A glutamate in an exposed loop of the 2-oxoglutarate carboxylase large subunit from Bacteroidia marked this site, and the starting antibody Fv surrounded it with arginines. The structures and binding effects described here may be plausible, but all were computed and none was measured.

Target: MEKKHQQEEYVDFVVTARKYKTLLTAKYKSRPMWHKPSAGDVVSHLPGTIIKIMVEEGQAVEAGQLLLIHEAMKMQNRVVAPISGVVVELNVKEGDKITKNHLMVKIESK

Starting Fv: VH: EVQLVQSGAEVKKPGSSVKVSCKASGYTFTDYVISWVRQAPGQGLEWMGVINLALGIINYAQKFQGRVTITADESTSTAYMELSSLRSEDTAVYYCARRPITRPMGLIYWGQGTLVTVSS VL: NFMLTQPHSVSESPGKTVTISCTRSSGSSNIGIVQWYQQRPGSAPTTVIYEDDKRPSGVPDRFSGSIDSSSNSASLTISGLKTEDEADYYCQSRDTSTKARVFGGGTKLTVL

The predicted pose of the binder on its target:
């Protein structure tokens, strides 16, 4: 069963930051979208190793921007942003060995 | 031009706390990431932590986990770093630094520094 | 958890070229994105190189940065040295596993 779901800033005292808290600025974002995998989901298509990560969580990116380099079958592949937006999840570290269909980066449109 | 102006120098006793402010002007406060870095006399730079204002993400260096609190007040465009349980080895110049959220890791602009002296 | 190692000091004559190295400790992942900062005595640091090899506006093109993946290191090269380049230089990278930012120990550049 997929659960739910039903998440700031710096308003006065930003305590422990979590991406679902709710002290969000009006600029970034107000409500999460309850839906199937989005266009901003960056998923591995082959097993391989993460060689270099060019971005971090909270970074604004443009469509086509290099996110990371993934080595599969001894070929280094440039993994780029499919949409413009903000990196809200970065689920890999340099040196990680990942399987096929691993969600590496999640981008939400701005 | 963007400016980061920090609060003035402080003298503190061991065991107390200090809170350094960093006021930003000339930019939209939430478009930037604010880091805190310190430098003990004659020593190198040491990263303490970072706050991403747009997502409310805070990361602390493991060395300072439990003693440092980084906060921000959007209404005054001011970030704060509070360090508790001060010891003499916490004597340092404390810097805030910012970079735009559109840049990966680089193009950092620094505040002028705040000297904190811990002595009995 | 990793370290960035820089030579403690380097010196060279005006007009010459110097290279300052920054090496990530052995047994680690590849060195990631690297920044370089200049700090003159009594002043806050300023950025001279970001994202490995890019210069901020106002930094002369005689400052250049590079990465050598085979030695897991970064280099800052300053050509046409001027006395105003005398400063401490710090490299910085990040540990993507801990999200920590790591500075090298710093290199004092003396221009003789």
């Amino acid at each position: 069963m997929e659960k739910k779901h039903q998440q700031e800033e710096y308003v006065d005292f930003v305590v422990t930051a979590r991406k679902y808290k709710t002290l969000l600025t009006a600029k970034y974002k107000s409500r999460p979208m309850w839906h199937k995998p989005s266009a901003g989901d960056v998923v591995s298509h082959l097993p391989g190793t993460i060689i270099k990560i060019m971005v971090e969580e909270g970074q604004a990116v443009e469509a086509g921007q290099l996110l990371l380099i993934h080595e599969a079958m001894k070929m280094q592949n440039r993994v780029v942003a499919p949409i413009s937006g903000v990196v809200v999840e970065l689920n890999v570290k340099e040196g990680d060995k990942i399987t096929k269909n691993h969600l590496m980066v999640k981008i939400e449109s701005k | 031009e963007v400016q980061l102006v920090q609060s003035g120098a402080e003298v503190k006793k061991p065991g107390s706390s200090v809170k350094v402010s960093c006021k930003a002007s000339g930019y939209t406060f939430t478009d930037y990431v604010i880091s805190w870095v310190r430098q003990a006399p004659g020593q190198g730079l040491e990263w303490m932590g970072v706050i991403n204002l747009a997502l409310g993400i805070i990361n602390y260096a493991q060395k300072f986990q439990g003693r440092v609190t980084i906060t921000a007040d959007e209404s005054t465009s001011t970030a704060y770093m509070e360090l508790s349980s001060l010891r003499s080895e916490d004597t340092a110049v404390y810097y805030c630094a910012r970079r735009p959220i559109t840049r990966p890791m680089g193009l950092i602009y620094w505040g002028q520094g705040t000297l904190v002296t811990v002595s009995s | 958890n990793f370290m960035l190692t820089q030579p403690h000091s380097v010196s060279e004559s005006p007009g010459k070229t110097v290279t300052i190295s920054c090496t990530r400790s052995s047994g680690s992942s590849n060195i990631g994105i690297v920044q370089w900062y200049q700090q003159r005595p009594g002043s806050a640091p300023t950025t001279v190189i970001y994202e490995d090899d890019k210069r901020p506006s106002g930094v002369p093109d005689r400052f250049s940065g590079s990465i050598d993946s085979s030695s897991n290191s970064a280099s800052l090269t300053i050509s046409g040295l001027k006395t105003e380049d005398e400063a401490d230089y710090y490299c910085q990278s990040r540990d993507t596993s801990t999200k920590a930012r790591v500075f090298g120990g710093g290199t004092k550049l003396t221009v003789l």

Numbering runs sequentially along each chain; binder residues carry VH or VL, and unprefixed residues belong to the target. The glutamate, E56, formed salt bridges with VH R99, VL R94 and VL R101.

Step 1 was VH I108->D, at a CDR-H3 position with no lasting hold on the target. Computed binding went up, and the variant became the incumbent. The aspartate also stayed clear of the target, but the pose moved: VH T102 gained a backbone hydrogen bond to Q59 and VH P104 settled against M54 and V55, while VL gave up some contacts with E94. The benefit was probably indirect, through the placement of CDR-H3.

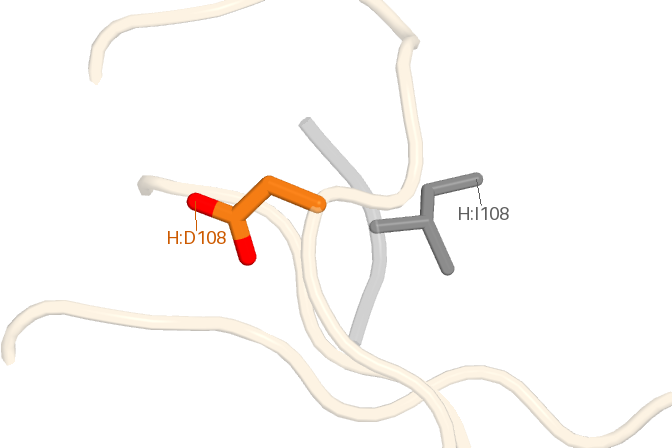
VH I108->D, with the old side chain gray and the new one orange; target residues, blue in other close-ups, are too distant to appear. Only one of the repeated predictions is pictured each time, with dashes for its possible hydrogen bonds; the text goes by what most predictions agree on, which may be fewer bonds.

In step 2, VL T96->S removed a methyl group from a CDR-L3 residue that lay against I53 and L90 and hydrogen-bonded to E94. Computed binding held level, and the incumbent stayed. Serine kept the bond and leaned on K93 instead, while VL S29 regained a hydrogen bond to the E94 backbone, perhaps offsetting the lost packing.

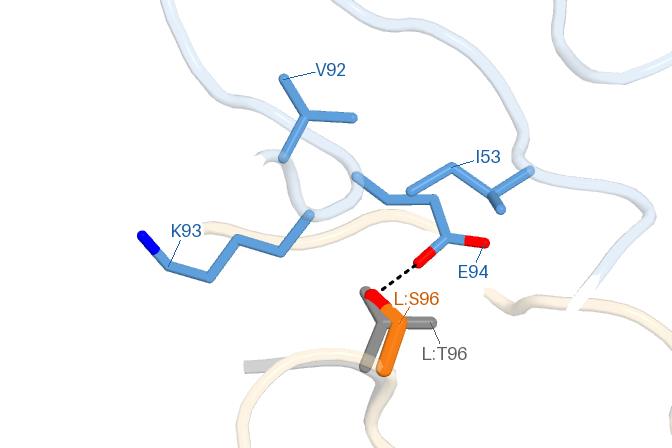
VL T96->S beside I53, K93 and E94, with the old binder overlaid on the new pose.

Step 3 combined VH L55->M + VH L107->Y. The former leucine, in CDR-H2, rested on G58 and V86; the latter, in CDR-H3, had no regular partner on the target. Computed binding went up, and both edits were carried forward. Methionine covered the same strand residues, tyrosine made no steady contact, and VL N30 lost a hydrogen bond to the I51 backbone. These contacts did not explain the gain, and neither edit could be credited alone.

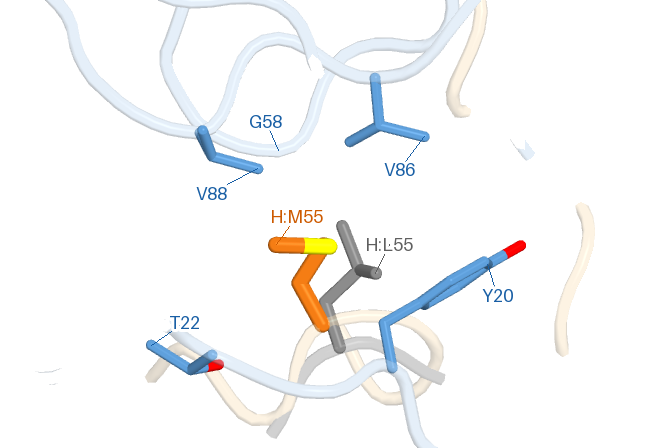
VH L55->M near G58, V86 and V88, with the old binder overlaid on the new pose.

Step 4 tried VH I101->W + VL T96->Y. The CDR-H3 isoleucine packed against A60 and shared a backbone-to-backbone hydrogen bond with it, while the threonine touched I53. Computed binding went down sharply, and the pair was dropped. No reliable pose emerged. One or both aromatic rings may have been too bulky for the space.

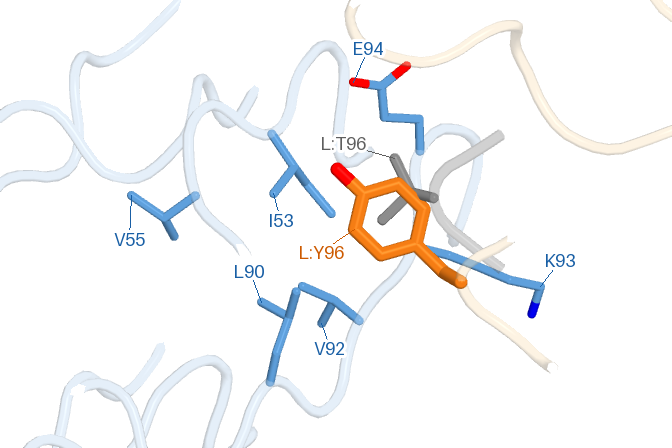
VL T96->Y among I53, L90, K93 and E94.

For step 5, the edits were VH R103->H + VL I33->Y. The CDR-H3 arginine only grazed Q59, whereas the CDR-L1 isoleucine sat against K52 and M54. The incumbent survived, as computed binding went down steeply. Histidine found no stable partner, and tyrosine kept the isoleucine's neighbours, but VH P104 came away from M54 and V55. The larger ring may have displaced the Fv, though the pairing left the cause open.

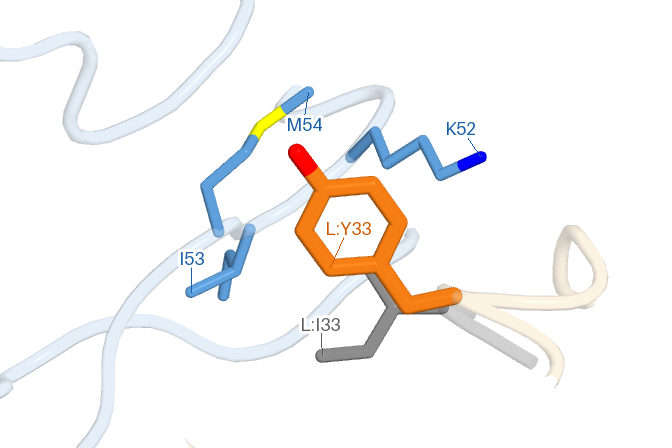
VL I33->Y beside K52, I53 and M54.

Step 6 made VH I57->M + VH I101->Y, changing the CDR-H2 residue lying against E57 and the CDR-H3 partner of A60. Computed binding went down by a wide margin, so neither was kept. Both new side chains touched the same partners, but the backbone bond to A60 disappeared. VH P104 left M54 and V55, and VL I33 left K52, losses that apparently outweighed a restored bond from VL N30 to I51.

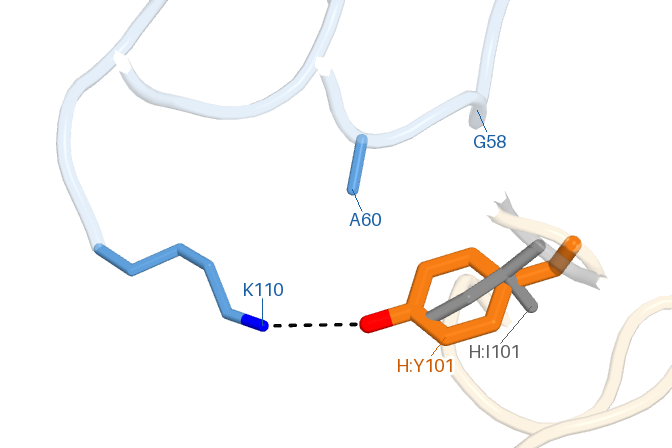
VH I101->Y near G58, A60 and K110.

Step 7, VH I101->L, exchanged the isoleucine on A60 for its isomer. This sent computed binding far down, and isoleucine stayed. Leucine preserved the backbone bond but not the packing against A60, and in the shifted pose VH P104 again lost M54 and V55. Moving the side-chain branch may have disturbed the seating of the whole loop.

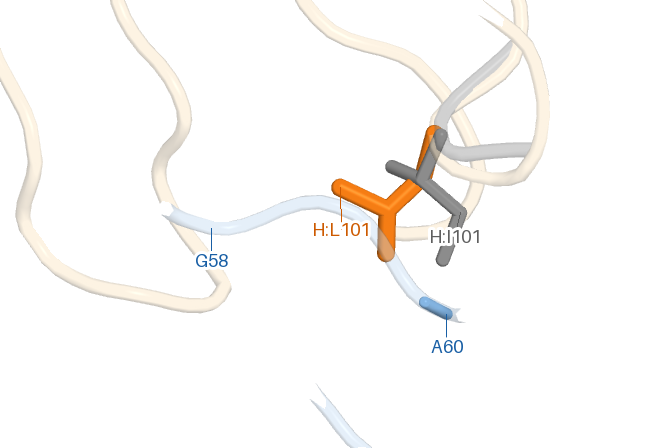
VH I101->L beside G58 and A60, with the old binder overlaid on the new pose.

In step 8, VL R101->Y replaced a CDR-L3 arginine that was salt-bridged to E56. Computed binding went up, making this the incumbent. Tyrosine hydrogen-bonded to E56, and VH P104 slipped off Q59 as the pose adjusted. With VH R99 and VL R94 already countering the carboxylate, a neutral donor plausibly satisfied it with less crowding of positive charge.

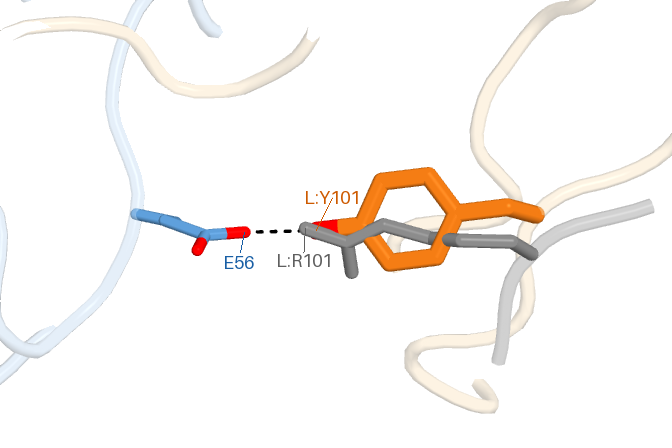
VL R101->Y next to E56.

Step 9 applied VL T96->S to this incumbent, whose threonine packed against I53 and E94 and hydrogen-bonded to the E94 backbone. Here computed binding went down, and threonine was retained. Serine held the bond but traded that packing for K93. Unlike in step 2, VL S29 added no hydrogen bond, which may explain why the same edit now carried a cost.

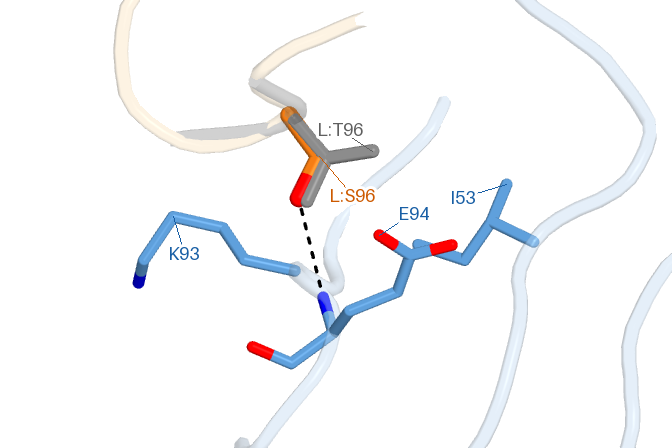
VL T96->S with I53, K93 and E94.

Step 10 turned to CDR-H3 with VH T102->I + VH P104->V. The threonine made a backbone hydrogen bond to Q59, and the proline covered M54 and V55. Computed binding went down heavily, leaving the incumbent in place. Isoleucine now lay on A60 and valine on Q59; the original contacts vanished, as did the packing of VH I101 on A60 and VL I33 on K52. Losing the rigid proline may have reshaped the loop, although its share was not isolated.

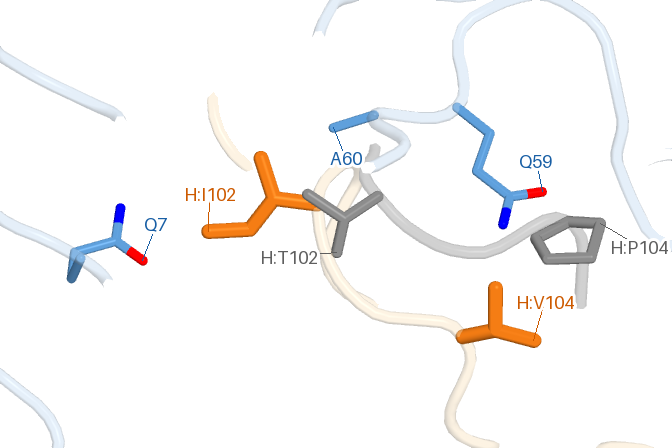
VH T102->I + VH P104->V near Q7, Q59 and A60, with the old binder overlaid on the new pose.

Step 11 changed the same partners of Q59, M54 and V55 through VH T102->D + VH P104->G. Computed binding went down, though less than in step 10, and the edits were set aside. Aspartate touched A60 without the Q59 bond, and glycine merely brushed M54, E56 and Q59. A more flexible loop with less nonpolar surface was a likely cause.

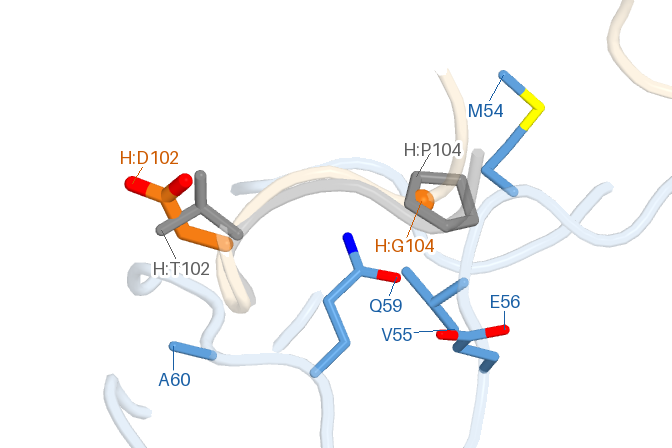
VH T102->D + VH P104->G alongside M54, V55, E56, Q59 and A60.

Step 12 paired VH I101->T + VL T96->S, at the residue on A60 and the one on I53 and E94. Computed binding went down, and the incumbent stood. The new threonine kept only the backbone bond to A60, serine behaved as in step 9, and VH P104 lost M54. Since serine alone had caused a comparable drop, the VH edit could not be clearly blamed.

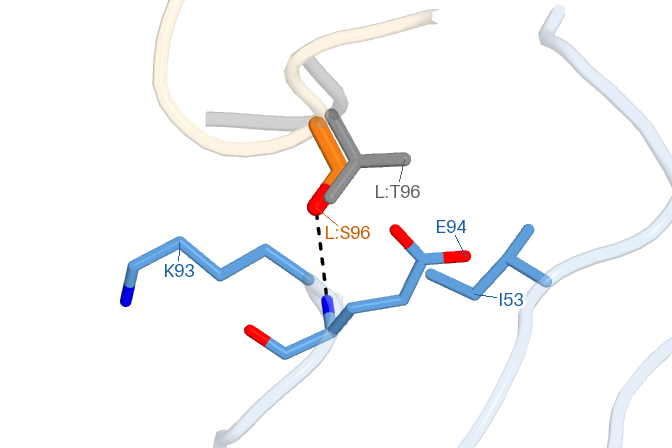
VL T96->S near I53, K93 and E94.

Step 13 was VH I101->H, again at the residue packed and bonded to A60. Computed binding was essentially unchanged, so the edit was not adopted. Histidine kept the backbone bond and lost the packing, with the rest of the interface intact. This suggested that leucine's penalty came more from the displaced loop than from lost A60 packing, although the two were tested on different incumbents.

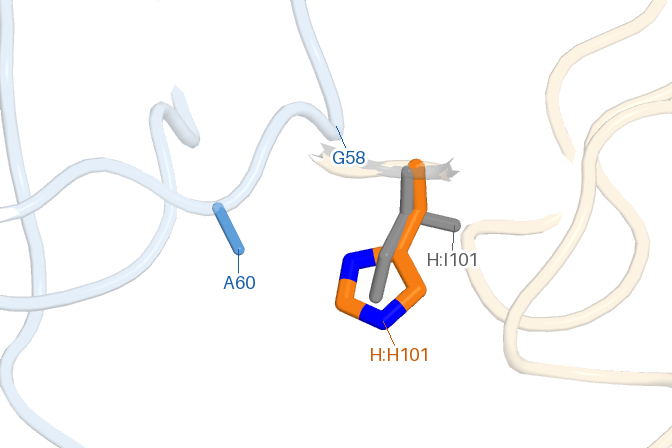
VH I101->H beside G58 and A60.

In step 14, VH M55->V shortened the side chain spanning G58 and V86. Computed binding stayed about the same, and methionine remained. In a shifted pose valine touched only G58, implying that reaching V86 added little.

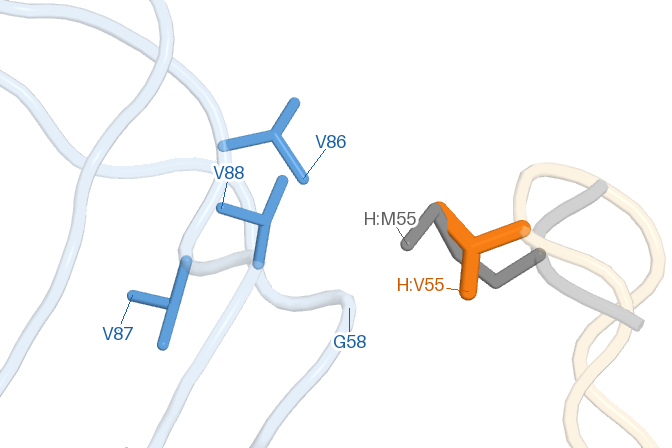
VH M55->V near G58, V86, V87 and V88.

The best design was the incumbent from step 8, carrying VH L55->M + VH L107->Y + VH I108->D + VL R101->Y. Its computed binding was far above that of the start, and its interface was predicted with confidence.

Final Fv: VH: EVQLVQSGAEVKKPGSSVKVSCKASGYTFTDYVISWVRQAPGQGLEWMGVINLAMGIINYAQKFQGRVTITADESTSTAYMELSSLRSEDTAVYYCARRPITRPMGYDYWGQGTLVTVSS VL: NFMLTQPHSVSESPGKTVTISCTRSSGSSNIGIVQWYQQRPGSAPTTVIYEDDKRPSGVPDRFSGSIDSSSNSASLTISGLKTEDEADYYCQSRDTSTKAYVFGGGTKLTVL

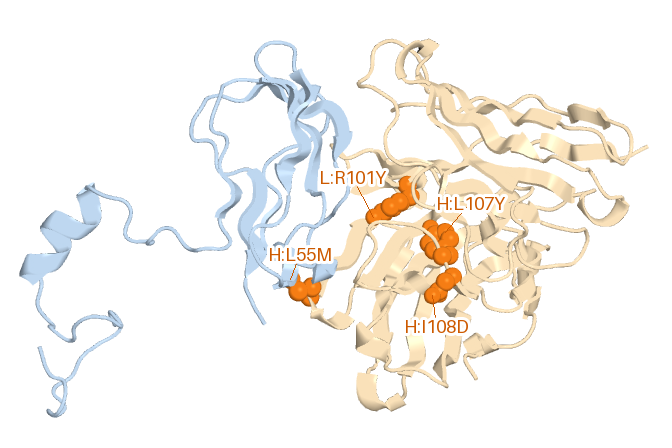
The final complex, with the target pale blue, the binder pale orange and side chains differing from the start as orange spheres.

For this target, the predictions favored meeting E56 with VH R99, VL R94 and a neutral hydrogen-bond donor, VL Y101. Salt bridges from VL D52 to K52 and VL K99 to E57 flanked that core but were never varied. The predictions also favored a CDR-H3 with backbone bonds from VH I101 to A60 and VH T102 to Q59, VH P104 seated on M54 and V55, and VH D108 away from the interface. Compact, branched side chains served at VL I33, on K52 and M54, and at VL T96, on I53 and E94. VH position 55 accepted methionine or valine, and VH position 101 isoleucine or histidine. The models argued against leucine at VH 101, serine at VL 96 in the final setting, and changes that lifted VH P104 off its patch. Tryptophan or tyrosine at VH 101 and tyrosine at VL 33 or VL 96 also looked unfavorable, though only paired edits tested them.